Client: Which surface of the target does the binder cover?

Consultant: A patch of loops on a DUF4105 domain-containing protein from Enterobacteriaceae, where aromatic side chains mix with polar groups. The binder lays two helices across it.

Client: The target sequence is: MGKHKKKNKEVIPGVYVYIWDFKIRPFAFGHASLKVINSGSQQVYISWWPMKDRYGKKRSKNIYFAYPERDQTHQDDVYLEEHQPDHTIFIPGKKTGEQGLNIIDIIKFWETLSLKSNGVQKSGPLLPWHTFKLNCSTVVFEALKAGGALTYASESRWLSIPWNPNSVKEFALSVKHNIEKARINDKQLAT

The starting 64-residue minibinder is: FKKVQETIDEYHEEIKDLEDELAEKLKNPKSPENKKAIKELKKDIKYTEKSEEQFLKNVEKQLQ

Predicted complex (target, then binder):
Amino acid sequence: MGKHKKKNKEVIPGVYVYIWDFKIRPFAFGHASLKVINSGSQQVYISWWPMKDRYGKKRSKNIYFAYPERDQTHQDDVYLEEHQPDHTIFIPGKKTGEQGLNIIDIIKFWETLSLKSNGVQKSGPLLPWHTFKLNCSTVVFEALKAGGALTYASESRWLSIPWNPNSVKEFALSVKHNIEKARINDKQLAT
Amino acid sequence: FKKVQETIDEYHEEIKDLEDELAEKLKNPKSPENKKAIKELKKDIKYTEKSEEQFLKNVEKQLQ
């Protein structure tokens, strides 16, 4: 097999789901973001923030301009949130013969919604940001869904719940758990 | 507290706007355009109400 030493040198395809919790002391809505890894040279960071007008909160009816031309990074999110993520969840990518998320489809989803910029980071979609209907958590959910996450977390409630950092965390954990369970089951059947 | 109340106010403002828009569309409910809009407005109201419920639950959890 020989993979033990090569694993130390190879990037494992998958996604890292980063969650900053909601808090009231001090107040923070929280945040959710996604680091998508297909290979050492193909990685995307999905983190979407509103662009507020000069008076702060919203453009109209909870609608904000997005950050369409800004490439958001993990370090930018740590700076904005003032600490490291409260939770980090790795969900493995699909490989030949192994269950997992379709990483290429997640990258295509993000590129379809974003302007391509040198392949490093994206500012996010050129769509209106909406506090409740289209936000940082919604974008993370839709990216995971594009990778087939609903195959692994198939309860109907995932189609109708409001998305926030906590519900993204719960969804990501369910997806991860069921991928691991399916991999164990596949190994048992192969023996 | 001020940010929590502001968020509650934003939820209520959004629900109010959606309900007003729904009421307007219901004046002509047989129009194909209005039938589609009514369905989406009801969905949006329910989603927004559920989102407020989750927010308030998270606030309550933090206060314990």

Consultant: All structures and binding effects here are computed and would need experiments to confirm.

Client: Would you keep or drop the first trial, Asp17Leu, Asp44Ala and Val59Glu?

Consultant: Drop it; predicted binding suffers, and no reliable pose emerges. Asp17 only grazes target Lys61, but Ala44 cannot keep the salt bridge to target Lys133, and Glu59 puts charge where valine meets target Phe22. Either could hurt.

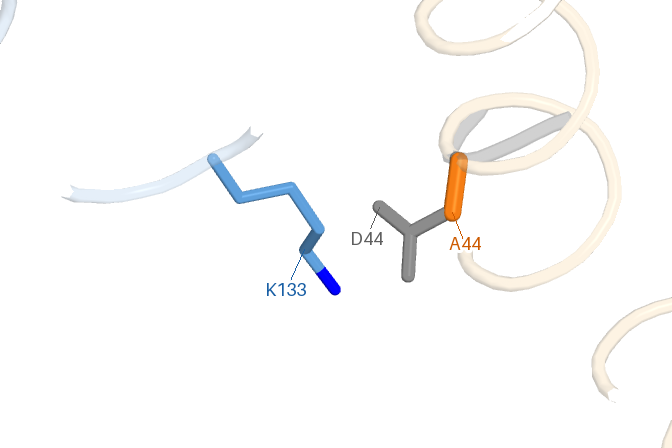
Asp44Ala laid onto the earlier pose near target Lys133, with the old side chain gray, the new orange and the target blue. In every panel, a dashed line is a polar contact in that particular model; only those that persist from model to model count as bonds in the text.

Client: Is Thr48Gly worse at binding than the parent sequence?

Consultant: No, it is predicted to be better, and becomes the parent sequence. Threonine in the second helix rests against target Phe132; glycine hardly reaches it. Binder Tyr11 and Glu14 gain contacts with target Thr131, though Tyr47 loses some of its own. Removing bulk may let the helices settle differently.

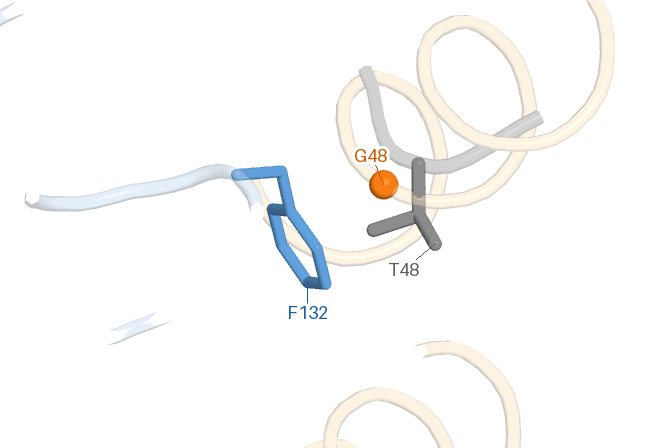
Thr48Gly beside target Phe132.

Client: How's binding affected by Glu14Gln?

Consultant: It isn't, really, in the prediction, so the parent sequence stays. This first-helix position loses its salt bridge to target Arg59 but still hydrogen-bonds to target Thr131, suggesting the charge is dispensable.

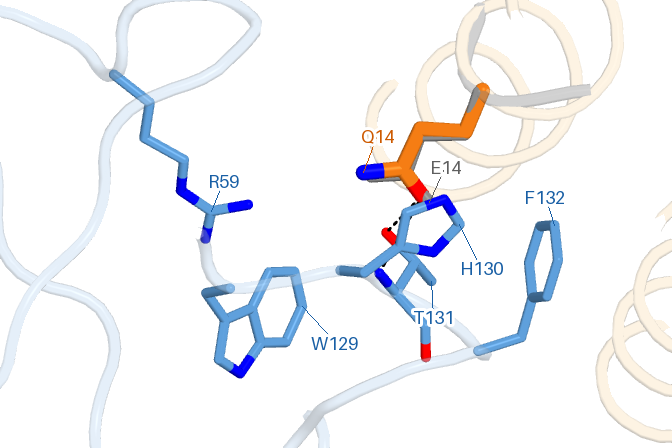
Glu14Gln with target Arg59 and Trp129 through Phe132.

Client: Would you keep Val59Tyr?

Consultant: Drop it; modelled binding weakens. Valine sits against target Phe22, whereas tyrosine yields no trustworthy pose. This spot may need a compact nonpolar side chain, which would fit the Val59Glu trial too.

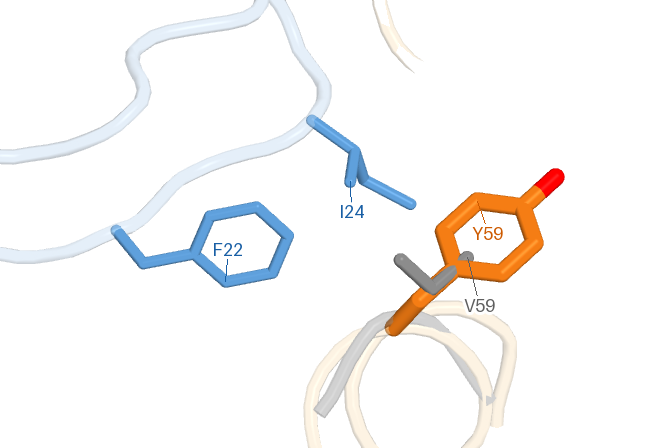
Val59Tyr near target Phe22 and Ile24.

Client: Is Glu13Gln worse than the parent sequence?

Consultant: No, it is predicted to be equivalent, and isn't carried forward. Neither side chain holds a steady target contact.

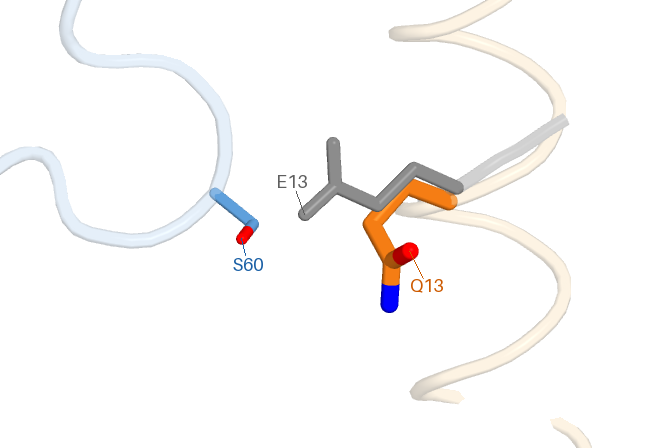
Glu13Gln near target Ser60.

Client: How's binding affected by Phe1Tyr, Thr7Glu and Glu10Lys?

Consultant: Negatively, by prediction, leaving the pose uncertain and the parent sequence unchanged. Phe1 only skims the target. Glu7 brings charge where threonine touches target Phe29, and Lys10 replaces a salt bridge to target Arg59 with possible repulsion. Their effects can't be separated.

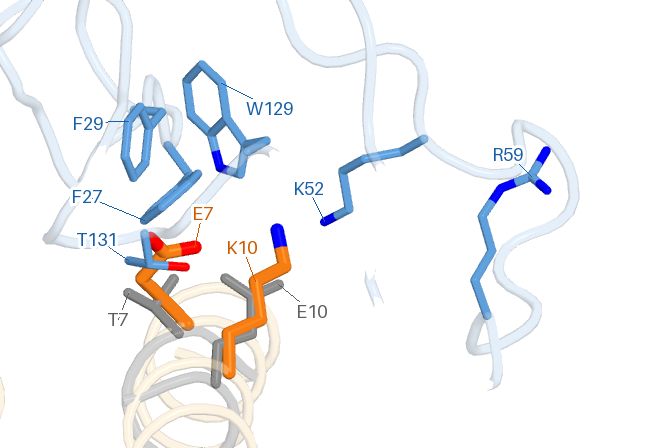
Glu10Lys and Thr7Glu with target Phe27, Phe29, Arg59 and nearby residues.

Client: Keep or drop Glu10Gly, Tyr11Glu and Tyr47Gln?

Consultant: Drop them; predicted binding suffers badly, with no dependable pose. Tyr11 covers target Thr131 and Phe132, while Tyr47 lies against target Phe132, Ile161 and Pro162. Replacing both rings with polar groups probably strips away hydrophobic contact. Gly10 also forfeits the salt bridge and may loosen the helix.

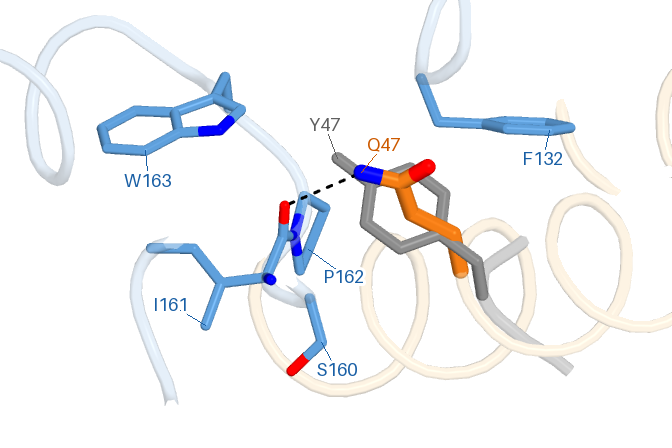
Tyr47Gln with target Phe132 and Ser160 through Trp163.

Client: Is Glu10Ala worse than the parent sequence?

Consultant: No, it is computed to be equivalent, so the parent sequence stands. Alanine gives up the bridge to target Arg59 and just brushes target Thr131. Losing that bridge alone is therefore unlikely to explain the previous two trials.

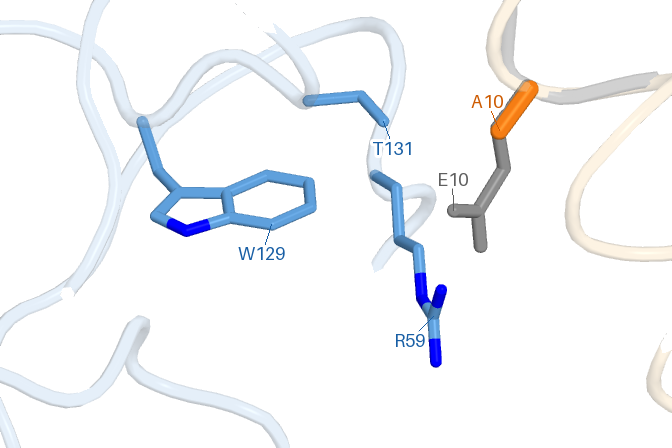
Glu10Ala with target Arg59, Trp129 and Thr131.

Client: How's binding affected by Glu14Asp, Lys30Glu and Tyr47Ile?

Consultant: Positively, in the model; all three enter the parent sequence. The shorter Asp14 keeps hydrogen bonding to target Thr131. Ile47 gives up tyrosine's bonds to the target backbone but lies against target Ser160 and Pro162. Loop position 30 stays off the interface. Binder Leu18 now reaches target Lys133, and binder Gln54 bonds to target Asn164. No single edit can take the credit.

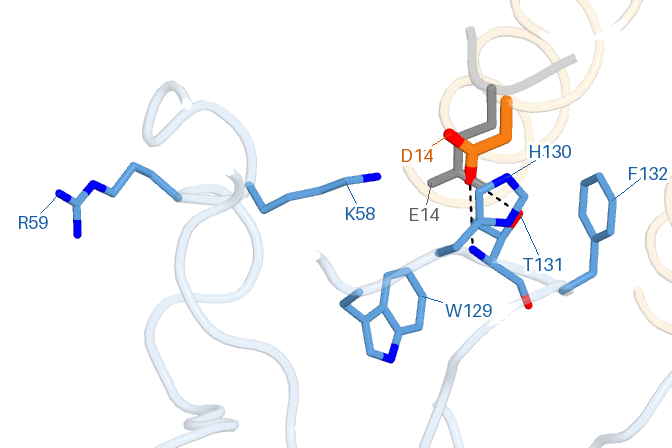
Glu14Asp with target Lys58, Arg59 and Trp129 through Phe132.

Client: Would you keep Glu13Gln on this parent sequence?

Consultant: Either way; predicted binding doesn't shift, so glutamate stays. Again, neither residue engages the target consistently.

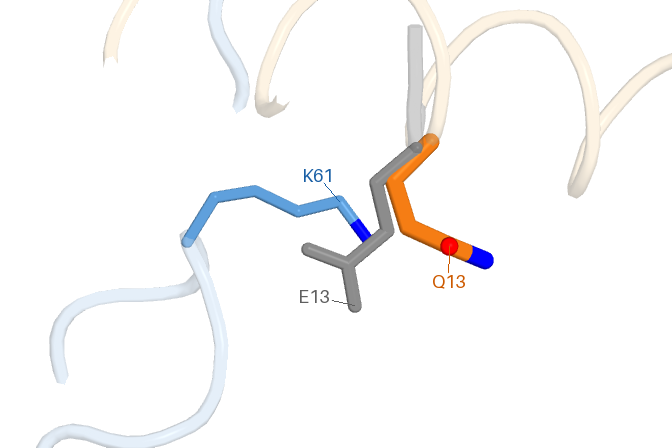
Glu13Gln near target Lys61.

Client: Is the trial with Tyr11Phe, Asp14Glu and Gln54Ser worse?

Consultant: Yes, it is predicted to be worse, and is set aside. Phe11 keeps tyrosine's partners and Glu14 still bonds to target Thr131, but Ser54 loses the hydrogen bond to target Asn164, perhaps being too short. Binder Ile47 and Ser51 also slip off target Pro162, so the cost may lie along the second helix.

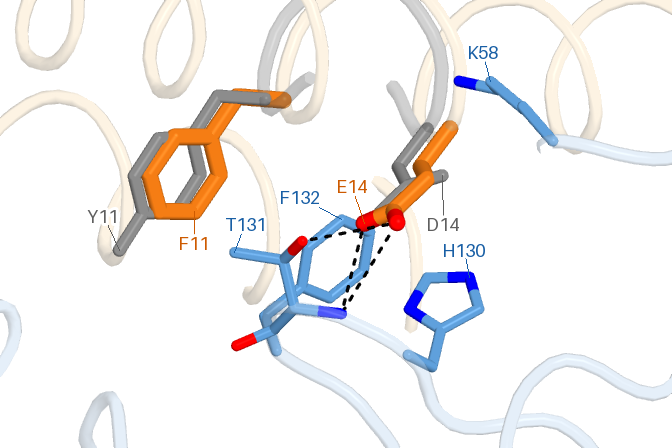
Asp14Glu and Tyr11Phe with target Lys58, His130, Thr131 and Phe132.

Client: How's binding affected by Thr7Val, Glu10Leu and Glu60Asp?

Consultant: Positively, as modelled, giving a new parent sequence. Val7 meets target Phe29 as threonine does, without the hydroxyl. Leu10 trades a hydrogen bond to target Ser60 for contact with target Tyr64 and Trp129. Position 60 has no stable partner. Nonpolar side chains plausibly suit these rings, though no edit is isolated.

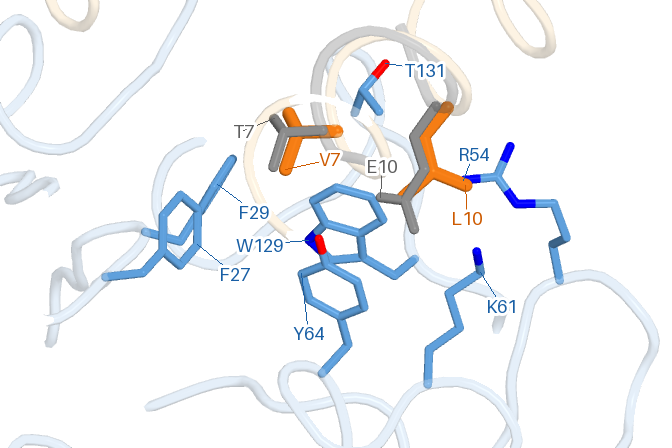
Glu10Leu and Thr7Val with target Phe29, Tyr64, Trp129 and nearby residues.

Client: Keep or drop Leu10Glu, Tyr11Phe and Ile47Tyr?

Consultant: Drop them; expected binding suffers. Glu10 leaves the aromatic rings for a salt bridge with target Lys58, while Phe11 keeps tyrosine's contacts. Tyr47 regains bonds to the target backbone, but binder Lys43 loses target Leu159 and Ser160, and binder Gln54 loses its bond to target Asn164. The new polar contacts apparently don't compensate.

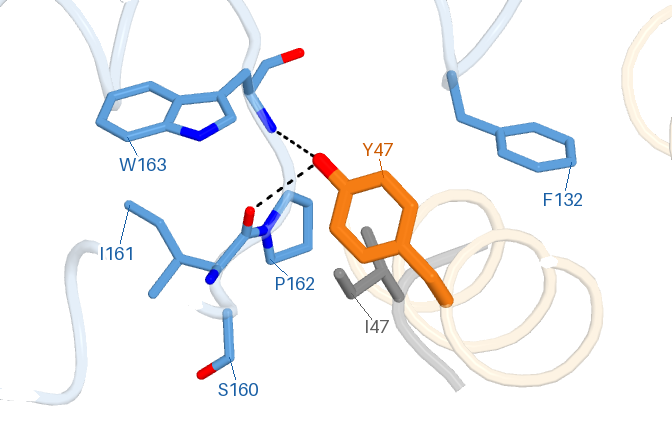
Ile47Tyr with target Phe132 and Ser160 through Trp163.

Client: Is the trial with Phe1Asp, Glu52Tyr and Asn58Glu worse?

Consultant: No, it is predicted to be better, and becomes the parent sequence. Positions 1 and 52 make no lasting target contact before or after, and Glu58 leans on target Phe22 just as asparagine does. The contacts don't explain this gain.

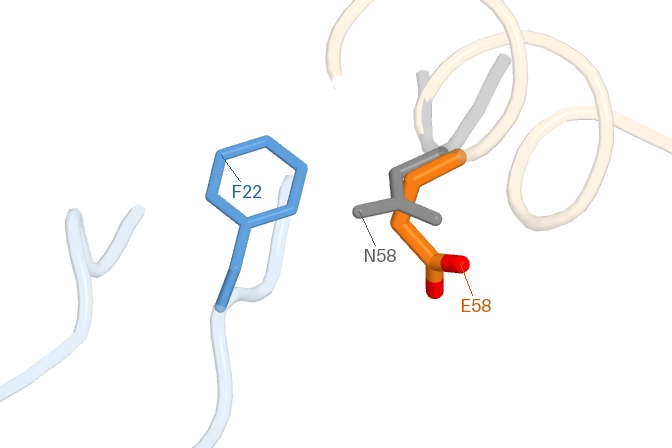
Asn58Glu beside target Phe22.

Client: How's binding affected by Gly48Asn?

Consultant: Very negatively, by prediction, so glycine stays. Asparagine makes only glancing contact with target Phe132, yet the first helix rearranges its contacts: Leu10 leaves target Trp129 for Asn62 and Phe132, Tyr11 loses target Thr131, and Asp14 no longer rests on target His130. As with threonine, a side chain here may disturb how the helices sit.

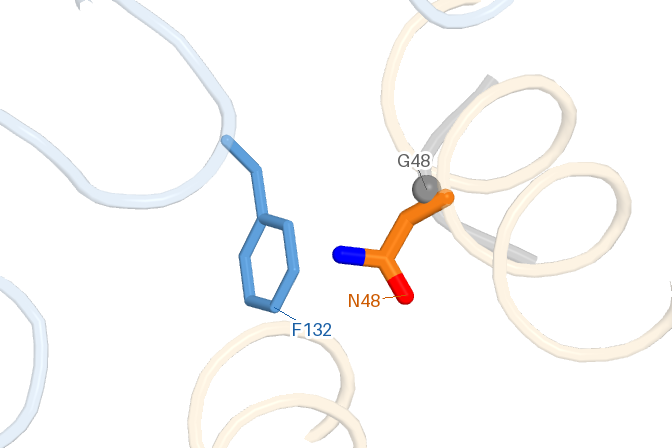
Gly48Asn beside target Phe132.

Client: Which design is best overall?

Consultant: The one produced by Phe1Asp, Glu52Tyr and Asn58Glu. Its modelled interface is confident, and it is predicted to bind far better than the start: DKKVQEVIDLYHEDIKDLEDELAEKLKNPESPENKKAIKELKKDIKIGEKSYEQFLKEVDKQLQ

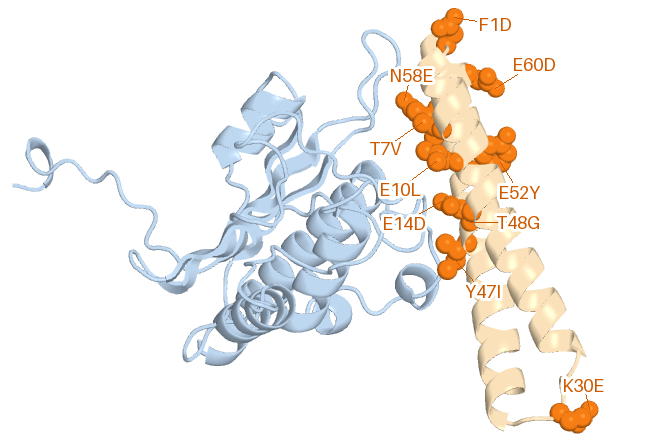
The final complex, target pale blue and binder pale orange, with side chains that differ from the start as orange spheres.

Client: What does this target want from a binder?

Consultant: The predictions favor hydrophobic contact along its loops: Val7 against target Phe29, Leu10 against Trp129, Tyr11 against Thr131 and Phe132, Ile47 against Pro162, and Val59 against Phe22. Binder Val4, Phe55 and Leu63, never varied, add cover around target Phe22, Ile24 and Phe27.

Polar contacts complete the interface. Binder Asp14 bonds to target Thr131 and, like Glu13, pairs with target Arg54 in the final model. Binder Asp44 pairs with target Lys133, Gln54 bonds to target Asn164, and Lys43 and Gln62 reach the target backbone.

The clearest lessons, from single edits, are to favor glycine at binder position 48 and avoid tyrosine at 59. More tentatively, the predictions discourage charge at 7, 11 and 59, glutamine at 47, and shortening 44 or 54.